# Designing a nanobody against an archaeal NAC protein

The target is the nascent polypeptide-associated complex (NAC) protein from Archaea. The site spans a helix near its N-terminus, the face of several beta strands and the neighbouring loops.

Target sequence: MFPLSPRELRRQLRRLGISMNELSGVKSVVIDLGTEEIIITNPQVIVISGPGQQKIYQIVGTESKVPKEGVSEVKESITKVEFSEDDIKFVMEQGGVDRVTAIQALKEAGGDIAKALLIIEERKLGRS

The binder is a nanobody, numbered sequentially along its chain rather than by an antibody scheme.

Starting design: EVQLVESGGGLVQAGGSLRLSCVASGITIAGAILAWYRQPPGNERDWVATIPGSMLMYADSVKGRFTVSRDNAKNTLYLQMNSLEPEDTATYYCWDVALDIWGQGTLVTVSS

In silico complex, binder last:
């Protein structure tokens, strides 16, 4: 009761349902503003929670604000990270490779057929 | 870097009032759990008050006399001290509980 050391105060806050835990292993925090991002590398992150409250994340670190490359809006819902059987077949035919190789090239290209074909050509020219 | 800086201490007669300020830099105090502690001369630091979101807690010895508030726009925590008594004489510190960061303190002397 008297006196409340810092350690004892933290214990009393926990009894009231208030927790403050460091989130370890955080490499970065990205806050997506749509046309730009705030990036904080190697931050210290504390998660604060209490009864009837949403969690609060206390973030300490140096921020960098960068424009999002090649994106002016967030509304584009169609991505090229997925690919169909037709895409695989096309890459096999145009790249002159088997199915496994076509799939790997498409995965590396993020689903972009043109980029996948470039990856395949680069392998033929440079390496065994 | 995170820093907490207290001010507003001084000499006051018993029954008087003071308002202490704790200005934060490198962190936004909104959502932070902050505490006021005091260290009487020759003694250990003693808890005064805590502000965890909407739940304010005070030590029994200061209840009804001290009020904690914060101004998020100024990133400042306040301690309003009324009806001061000689036993309130101490160096007052603000403390960020989660980060374990203390200010340098501000001295309050209450004379009889």
């Amino acid at each position: 009761m008297f006196p409340l050391s810092p350690r004892e105060l933290r214990r009393q806050l926990r009894r009231l349902g208030i927790s403050m835990n460091e989130l370890s292993g955080v490499k970065s925090v990205v806050i997506d503003l749509g046309t730009e991002e705030i990036i904080i590398t190697n931050p210290q992150v504390i998660v604060i929670s209490g009864p009837g409250q949403q969690k609060i994340y206390q973030i300490v670190g140096t921020e960098s604000k960068v424009p999002k490359e090649g994106v002016s809006e967030v509304k584009e819902s169609i991505t090229k990270v997925e690919f169909s059987e037709d895409d695989i077949k096309f890459v096999m035919e145009q790249g002159g490779v088997d199915r496994v190789t076509a799939i790997q090239a498409l995965k590396e290209a993020g689903g972009d057929i043109a980029k996948a074909l470039l990856i395949i050509e680069e392998r033929k020219l440079g390496r065994s | 870097e995170v820093q907490l800086v207290e001010s507003g201490g001084g000499l006051v007669q018993a029954g008087g009032s003071l308002r202490l300020s704790c200005v934060a830099s490198g962190i936004t105090i909104a959502g932070a759990i902050l505490a006021w502690y005091r260290q009487p001369p020759g003694n250990e630091r003693d808890w005064v008050a805590t502000i965890p979101g909407s739940m304010l807690m005070y030590a029994d010895s200061v209840k009804g006399r001290f009020t904690v508030s914060r101004d998020n726009a100024k990133n400042t925590l306040y301690l309003q001290m009324n009806s001061l008594e000689p036993e309130d004489t101490a160096t007052y510190y603000c403390w960020d509980v989660a980060l374990d960061i203390w200010g340098q303190g501000t001295l309050v002397t209450v004379s009889s």

All structures and binding changes here are computed, not measured. Each variant is built on the best design so far, the working design, and compared with it.

## 1. M55L

In the binder's CDR2, M55 rests against target I18. Is M55L predicted to be neutral for binding?

Result: Yes, neutral. Leucine keeps I18 and reaches target L13, while binder Y37 picks up target L4. Either greasy side chain seems adequate, and the working design keeps methionine.

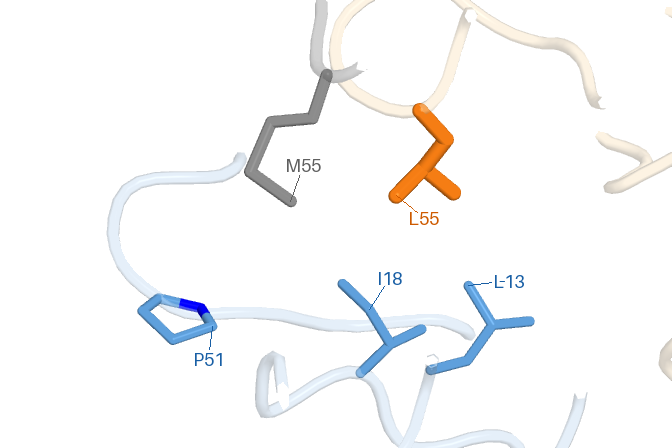
M55L near target L13, I18 and P51, with the old side chain gray, the new one orange and target residues blue. In every panel, a dashed line is a polar contact in that particular model; the discussion ignores those that don't recur across predictions.

## 2. A98S

CDR3's A98 sits against target M20 and I46. What would you expect from A98S?

Result: Expect roughly unchanged binding. Serine holds I46 but loses M20. A small polar group appears tolerable here, though it offers no reason to replace alanine.

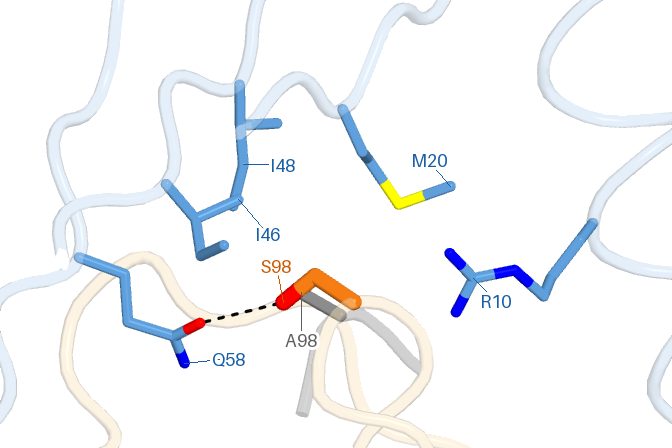
A98S among target R10, M20, I46, I48 and Q58.

## 3. A32S

A32, in CDR1, only grazes target Q58. Is predicted binding tighter or looser after A32S?

Result: Neither, really. Serine hydrogen-bonds to Q58, but that may only repay the cost of taking its hydroxyl out of water. Alanine stays.

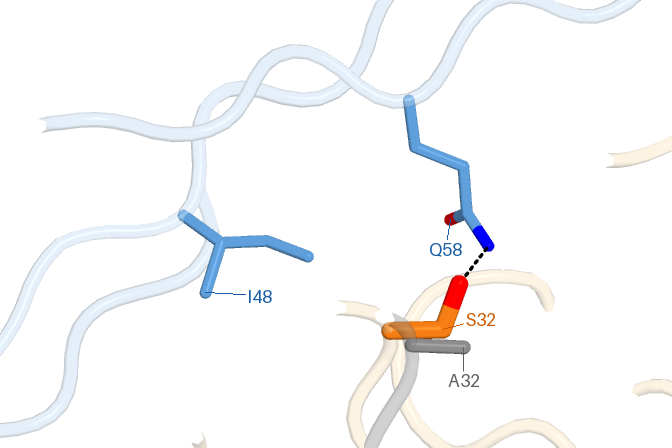
A32S beside target I48 and Q58.

## 4. D96S/D100Y

These CDR3 aspartates make slight contact with the target, D96 at Q58 and D100 at R10. If D96S/D100Y were the only difference from the working design, would predicted binding stay the same?

Result: No, it would decrease. The variant has no reliable modelled pose, so contacts cannot explain the loss, and neither substitution can be singled out. Both are dropped.

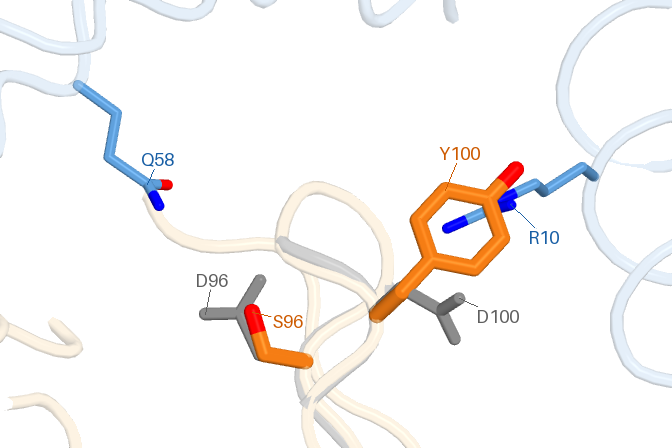
D96S/D100Y laid onto the earlier design's pose, with target R10 and Q58.

## 5. V97N

CDR3's V97 packs against target R10 and M20, and its backbone hydrogen-bonds to R10. How does predicted affinity change with V97N?

Result: It falls, and valine stays. The new pose is uncertain, but polar asparagine is plausibly a poor partner for methionine and the hydrocarbon stem of arginine.

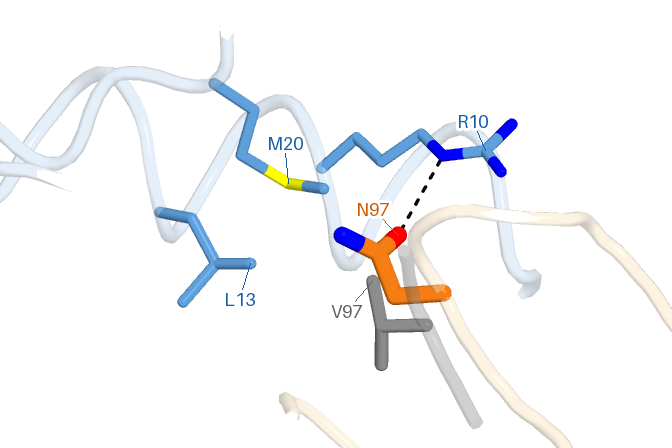
V97N near target R10, L13 and M20.

## 6. L99I/D100N

In CDR3, L99 lies on target Q58 and V60, while D100 brushes target R10. Is L99I/D100N a neutral change in the prediction?

Result: Yes, about neutral, though without a trustworthy pose. Isoleucine preserves hydrophobic character and asparagine roughly preserves shape, which may be enough. The pair is not carried forward.

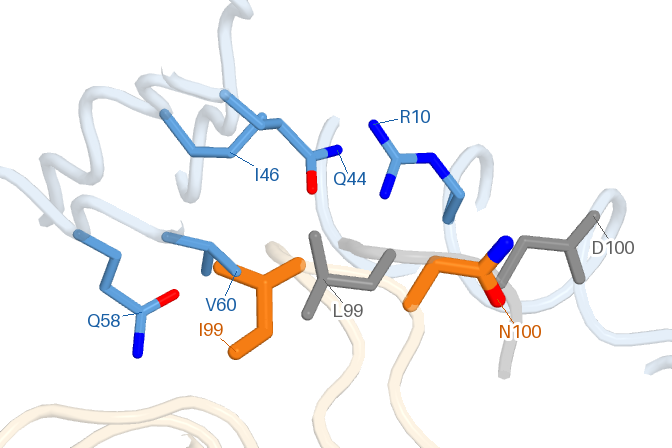
L99I/D100N with target R10, Q44, I46, Q58 and V60.

## 7. T50L/D96N

CDR2's T50 just reaches target L9 and L13, and binder D96 skims target Q58. What should we expect from T50L/D96N?

Result: Expect weaker binding, likely. The complex cannot be modelled with confidence. This is another setback involving D96, but the bulkier leucine could equally be responsible. Neither substitution is kept.

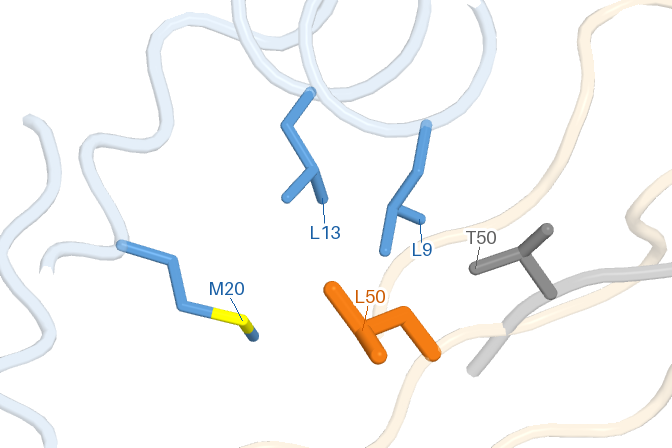
T50L beside target L9, L13 and M20.

## 8. G31A/M57F

CDR1's G31 hardly meets target I56, while CDR2's M57 leans on target L16. Does G31A/M57F make the modelled binding tighter or looser?

Result: Neither. Phenylalanine covers target L16 and I18, binder T50 gains target L9, and alanine makes only glancing contacts. The extra packing brings no net predicted benefit, so the working design stands.

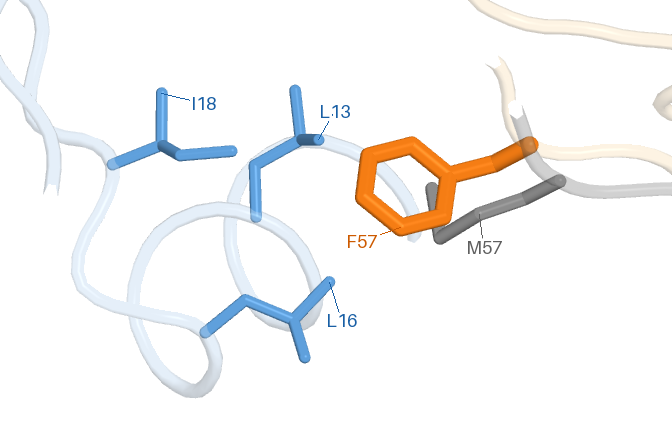
M57F with target L13, L16 and I18.

## 9. S54R/D100L

CDR2's S54 is at the fringe of target Q53, as binder D100 is at target R10. With S54R/D100L as the only difference, would predicted binding hold?

Result: Yes, it would stay about the same, although the pose is doubtful. Tolerance of such different chemistry suggests that both positions are peripheral. The pair is set aside.

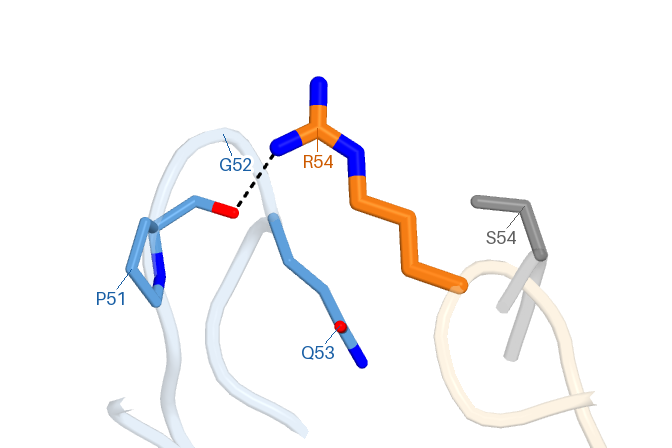
S54R near target P51, G52 and Q53.

## 10. P52V

P52, in CDR2, makes only faint contact with target L13 and I18. What happens to predicted affinity with P52V?

Result: It rises sharply, and this variant becomes the working design. Valine packs against I18, which binder M55 gives up. That exchange hardly explains so large a gain. A branched hydrophobic side chain suits isoleucine, and removing proline's backbone constraint may also let the loop settle better.

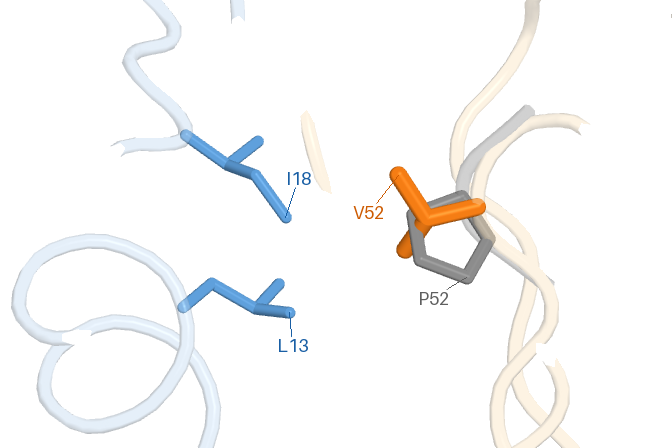
P52V beside target L13 and I18.

## 11. D96Y

In the current working design, binder D96 hydrogen-bonds to target Q58. Is D96Y predicted to be neutral?

Result: No, it is strongly detrimental and is discarded. No dependable pose emerges, but this time the loss belongs to position 96 alone. Together with the serine and asparagine variants, it suggests that a compact carboxylate matters here, for accepting the hydrogen bond or for shaping CDR3.

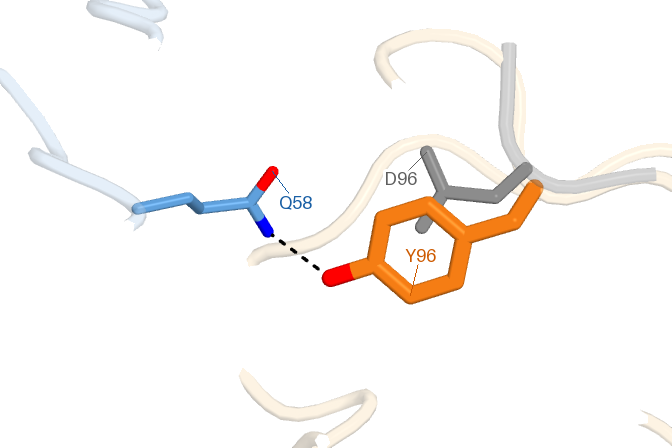
D96Y next to target Q58.

## 12. L99D

Binder L99 now lies across target I46, Q58 and V60. What would you expect of L99D?

Result: Expect much weaker binding. The pose is unresolved, but pressing a charge against isoleucine and valine is probably costly, whereas the earlier hydrophobic swap was tolerated. Leucine stays.

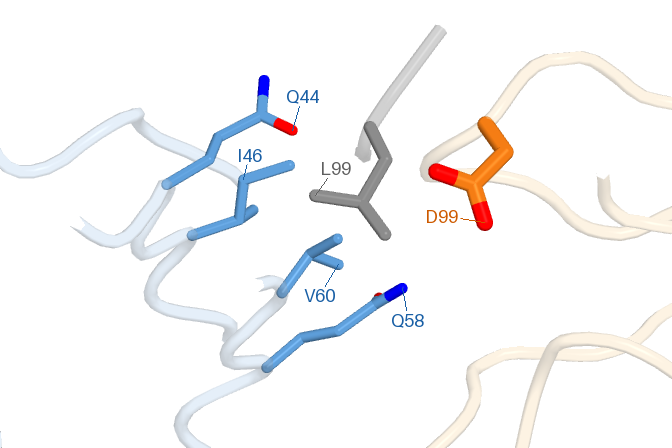
L99D with target Q44, I46, Q58 and V60.

## 13. I33V

CDR1's I33 nestles against target M20 and I48. Is binding predicted to be tighter or looser after I33V?

Result: Tighter, and V33 joins the working design. Valine touches the same residues, so the contacts do not explain the gain. Being one carbon smaller, it may fit this hydrophobic patch with less strain.

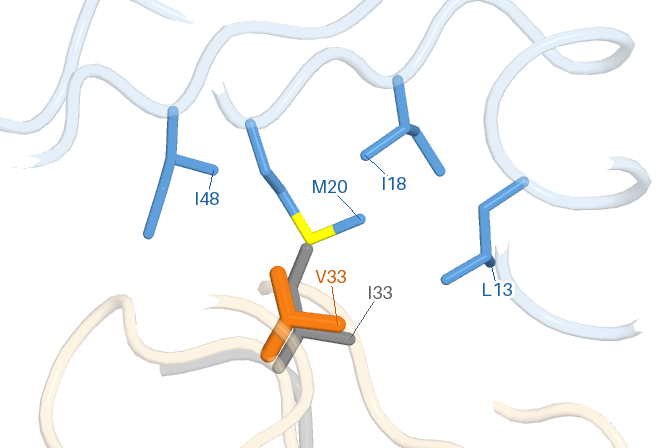
I33V among target L13, I18, M20 and I48.

## 14. G53Q/L99F

The binder's G53, in CDR2, scarcely touches the target's Q53, while binder L99 covers target I46, Q58 and V60. If G53Q/L99F were the only change, would predicted binding remain the same?

Result: No, it would increase, and both substitutions enter the working design. The new glutamine packs against and hydrogen-bonds to target Q53, and also bonds to the backbone of target Q54. Phenylalanine keeps leucine's partners and adds target Q44 and I59, while binder A98 regains target I46.

An amide suits a polar loop, and a broad ring suits a strand face. Either could drive the gain, since neither is tried alone.

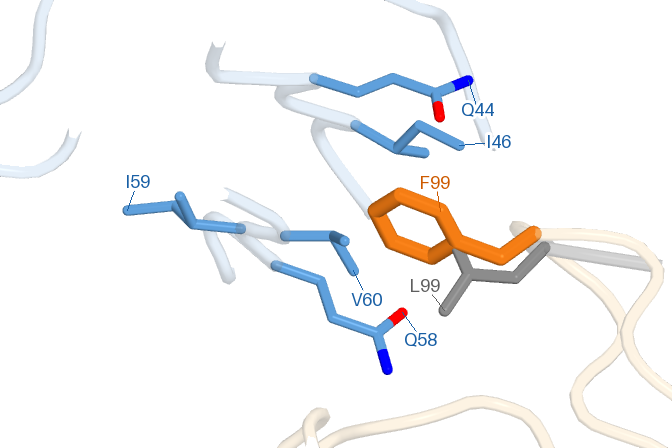
L99F over target Q44, I46, Q58, I59 and V60.

## 15. A32Q

Binder A32 now sits lightly against target I48 and Q58. How does predicted affinity respond to A32Q?

Result: It falls steeply, so alanine stays. Glutamine packs against and hydrogen-bonds to Q58, and binder Q53 gains target I56. However, binder D96 loses its bond to Q58, and binder F99 loses target I59. Since serine earlier bonded to Q58 without penalty, the likely problem is a longer side chain displacing its neighbours.

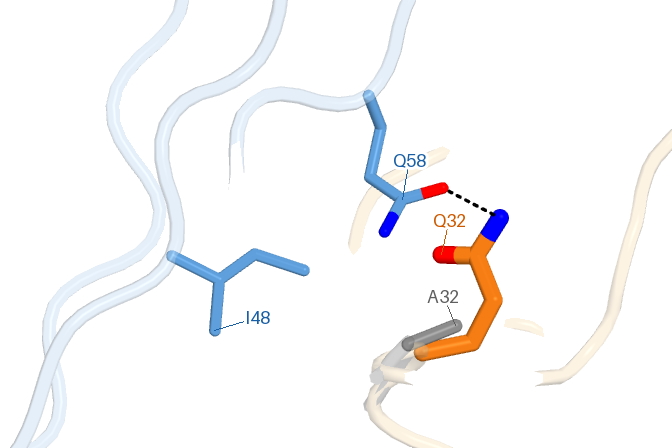
A32Q beside target I48 and Q58.

## 16. I27V/A98K

CDR1's I27 contacts target Q58 and V60, and binder A98 contacts target M20 and I46. What would you expect from I27V/A98K?

Result: Expect far weaker binding, and the pair is dropped. Valine no longer reaches V60. Lysine keeps alanine's partners and hydrogen-bonds to the M20 backbone. Binder Q53 gains target I56 but loses its bond to target Q53, and the contacts of binder D96 and F99 with target Q58 and I59, respectively, disappear. A long, charged side chain may crowd this spot, though the shorter valine could share the blame.

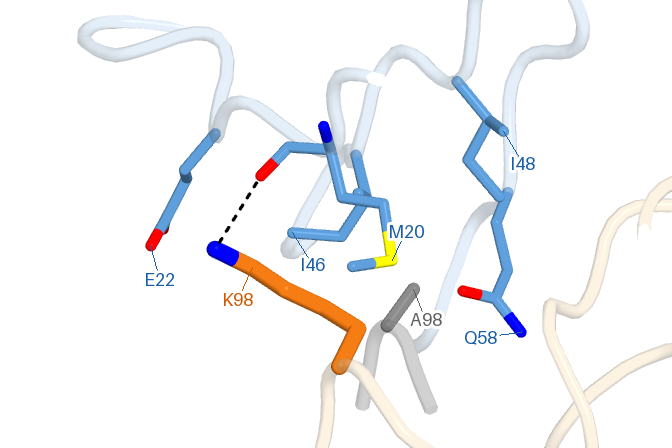
A98K among target M20, E22, I46, I48 and Q58.

## The final design

The best design is variant 14, which carries I33V/P52V/G53Q/L99F. It is predicted to bind far better than the starting design, with a confidently modelled interface.

Final design: EVQLVESGGGLVQAGGSLRLSCVASGITIAGAVLAWYRQPPGNERDWVATIVQSMLMYADSVKGRFTVSRDNAKNTLYLQMNSLEPEDTATYYCWDVAFDIWGQGTLVTVSS

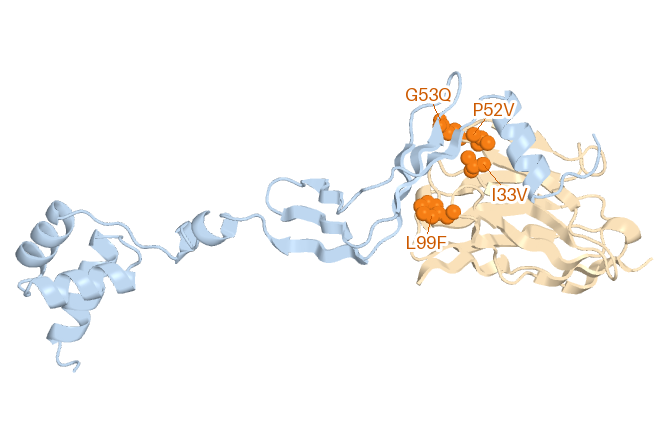
The whole final complex, with the target pale blue, the binder pale orange and side chains that differ from the start as orange spheres.

## What this target wants from a binder

The predictions favor a largely hydrophobic interface with well-placed hydrogen bonds. At the target's N-terminal end, the binder's aromatic Y37, W47, W95 and W102 together cover L4, P6, L9 and R10, and Y37 bonds to the backbone of target L4 and S5. None of these is varied, so their role is inferred from the structure.

Around target I18, M20 and I48, the predictions favor compact hydrophobic side chains: valine at binder positions 33, 52 and 97, with the clearest gain at 52. Across target I46 and V60, binder position 99 suits a large nonpolar residue. The best design pairs phenylalanine there with glutamine at binder position 53, facing the target's polar loop. Target Q58 is best served by keeping binder D96, with I27 alongside.

The predictions argue against replacing binder D96, putting asparagine at 97 or aspartate at 99, and lengthening the small side chain at 32 or, less certainly, 98. A new hydrogen bond is not enough in itself, especially when it comes at the expense of existing contacts.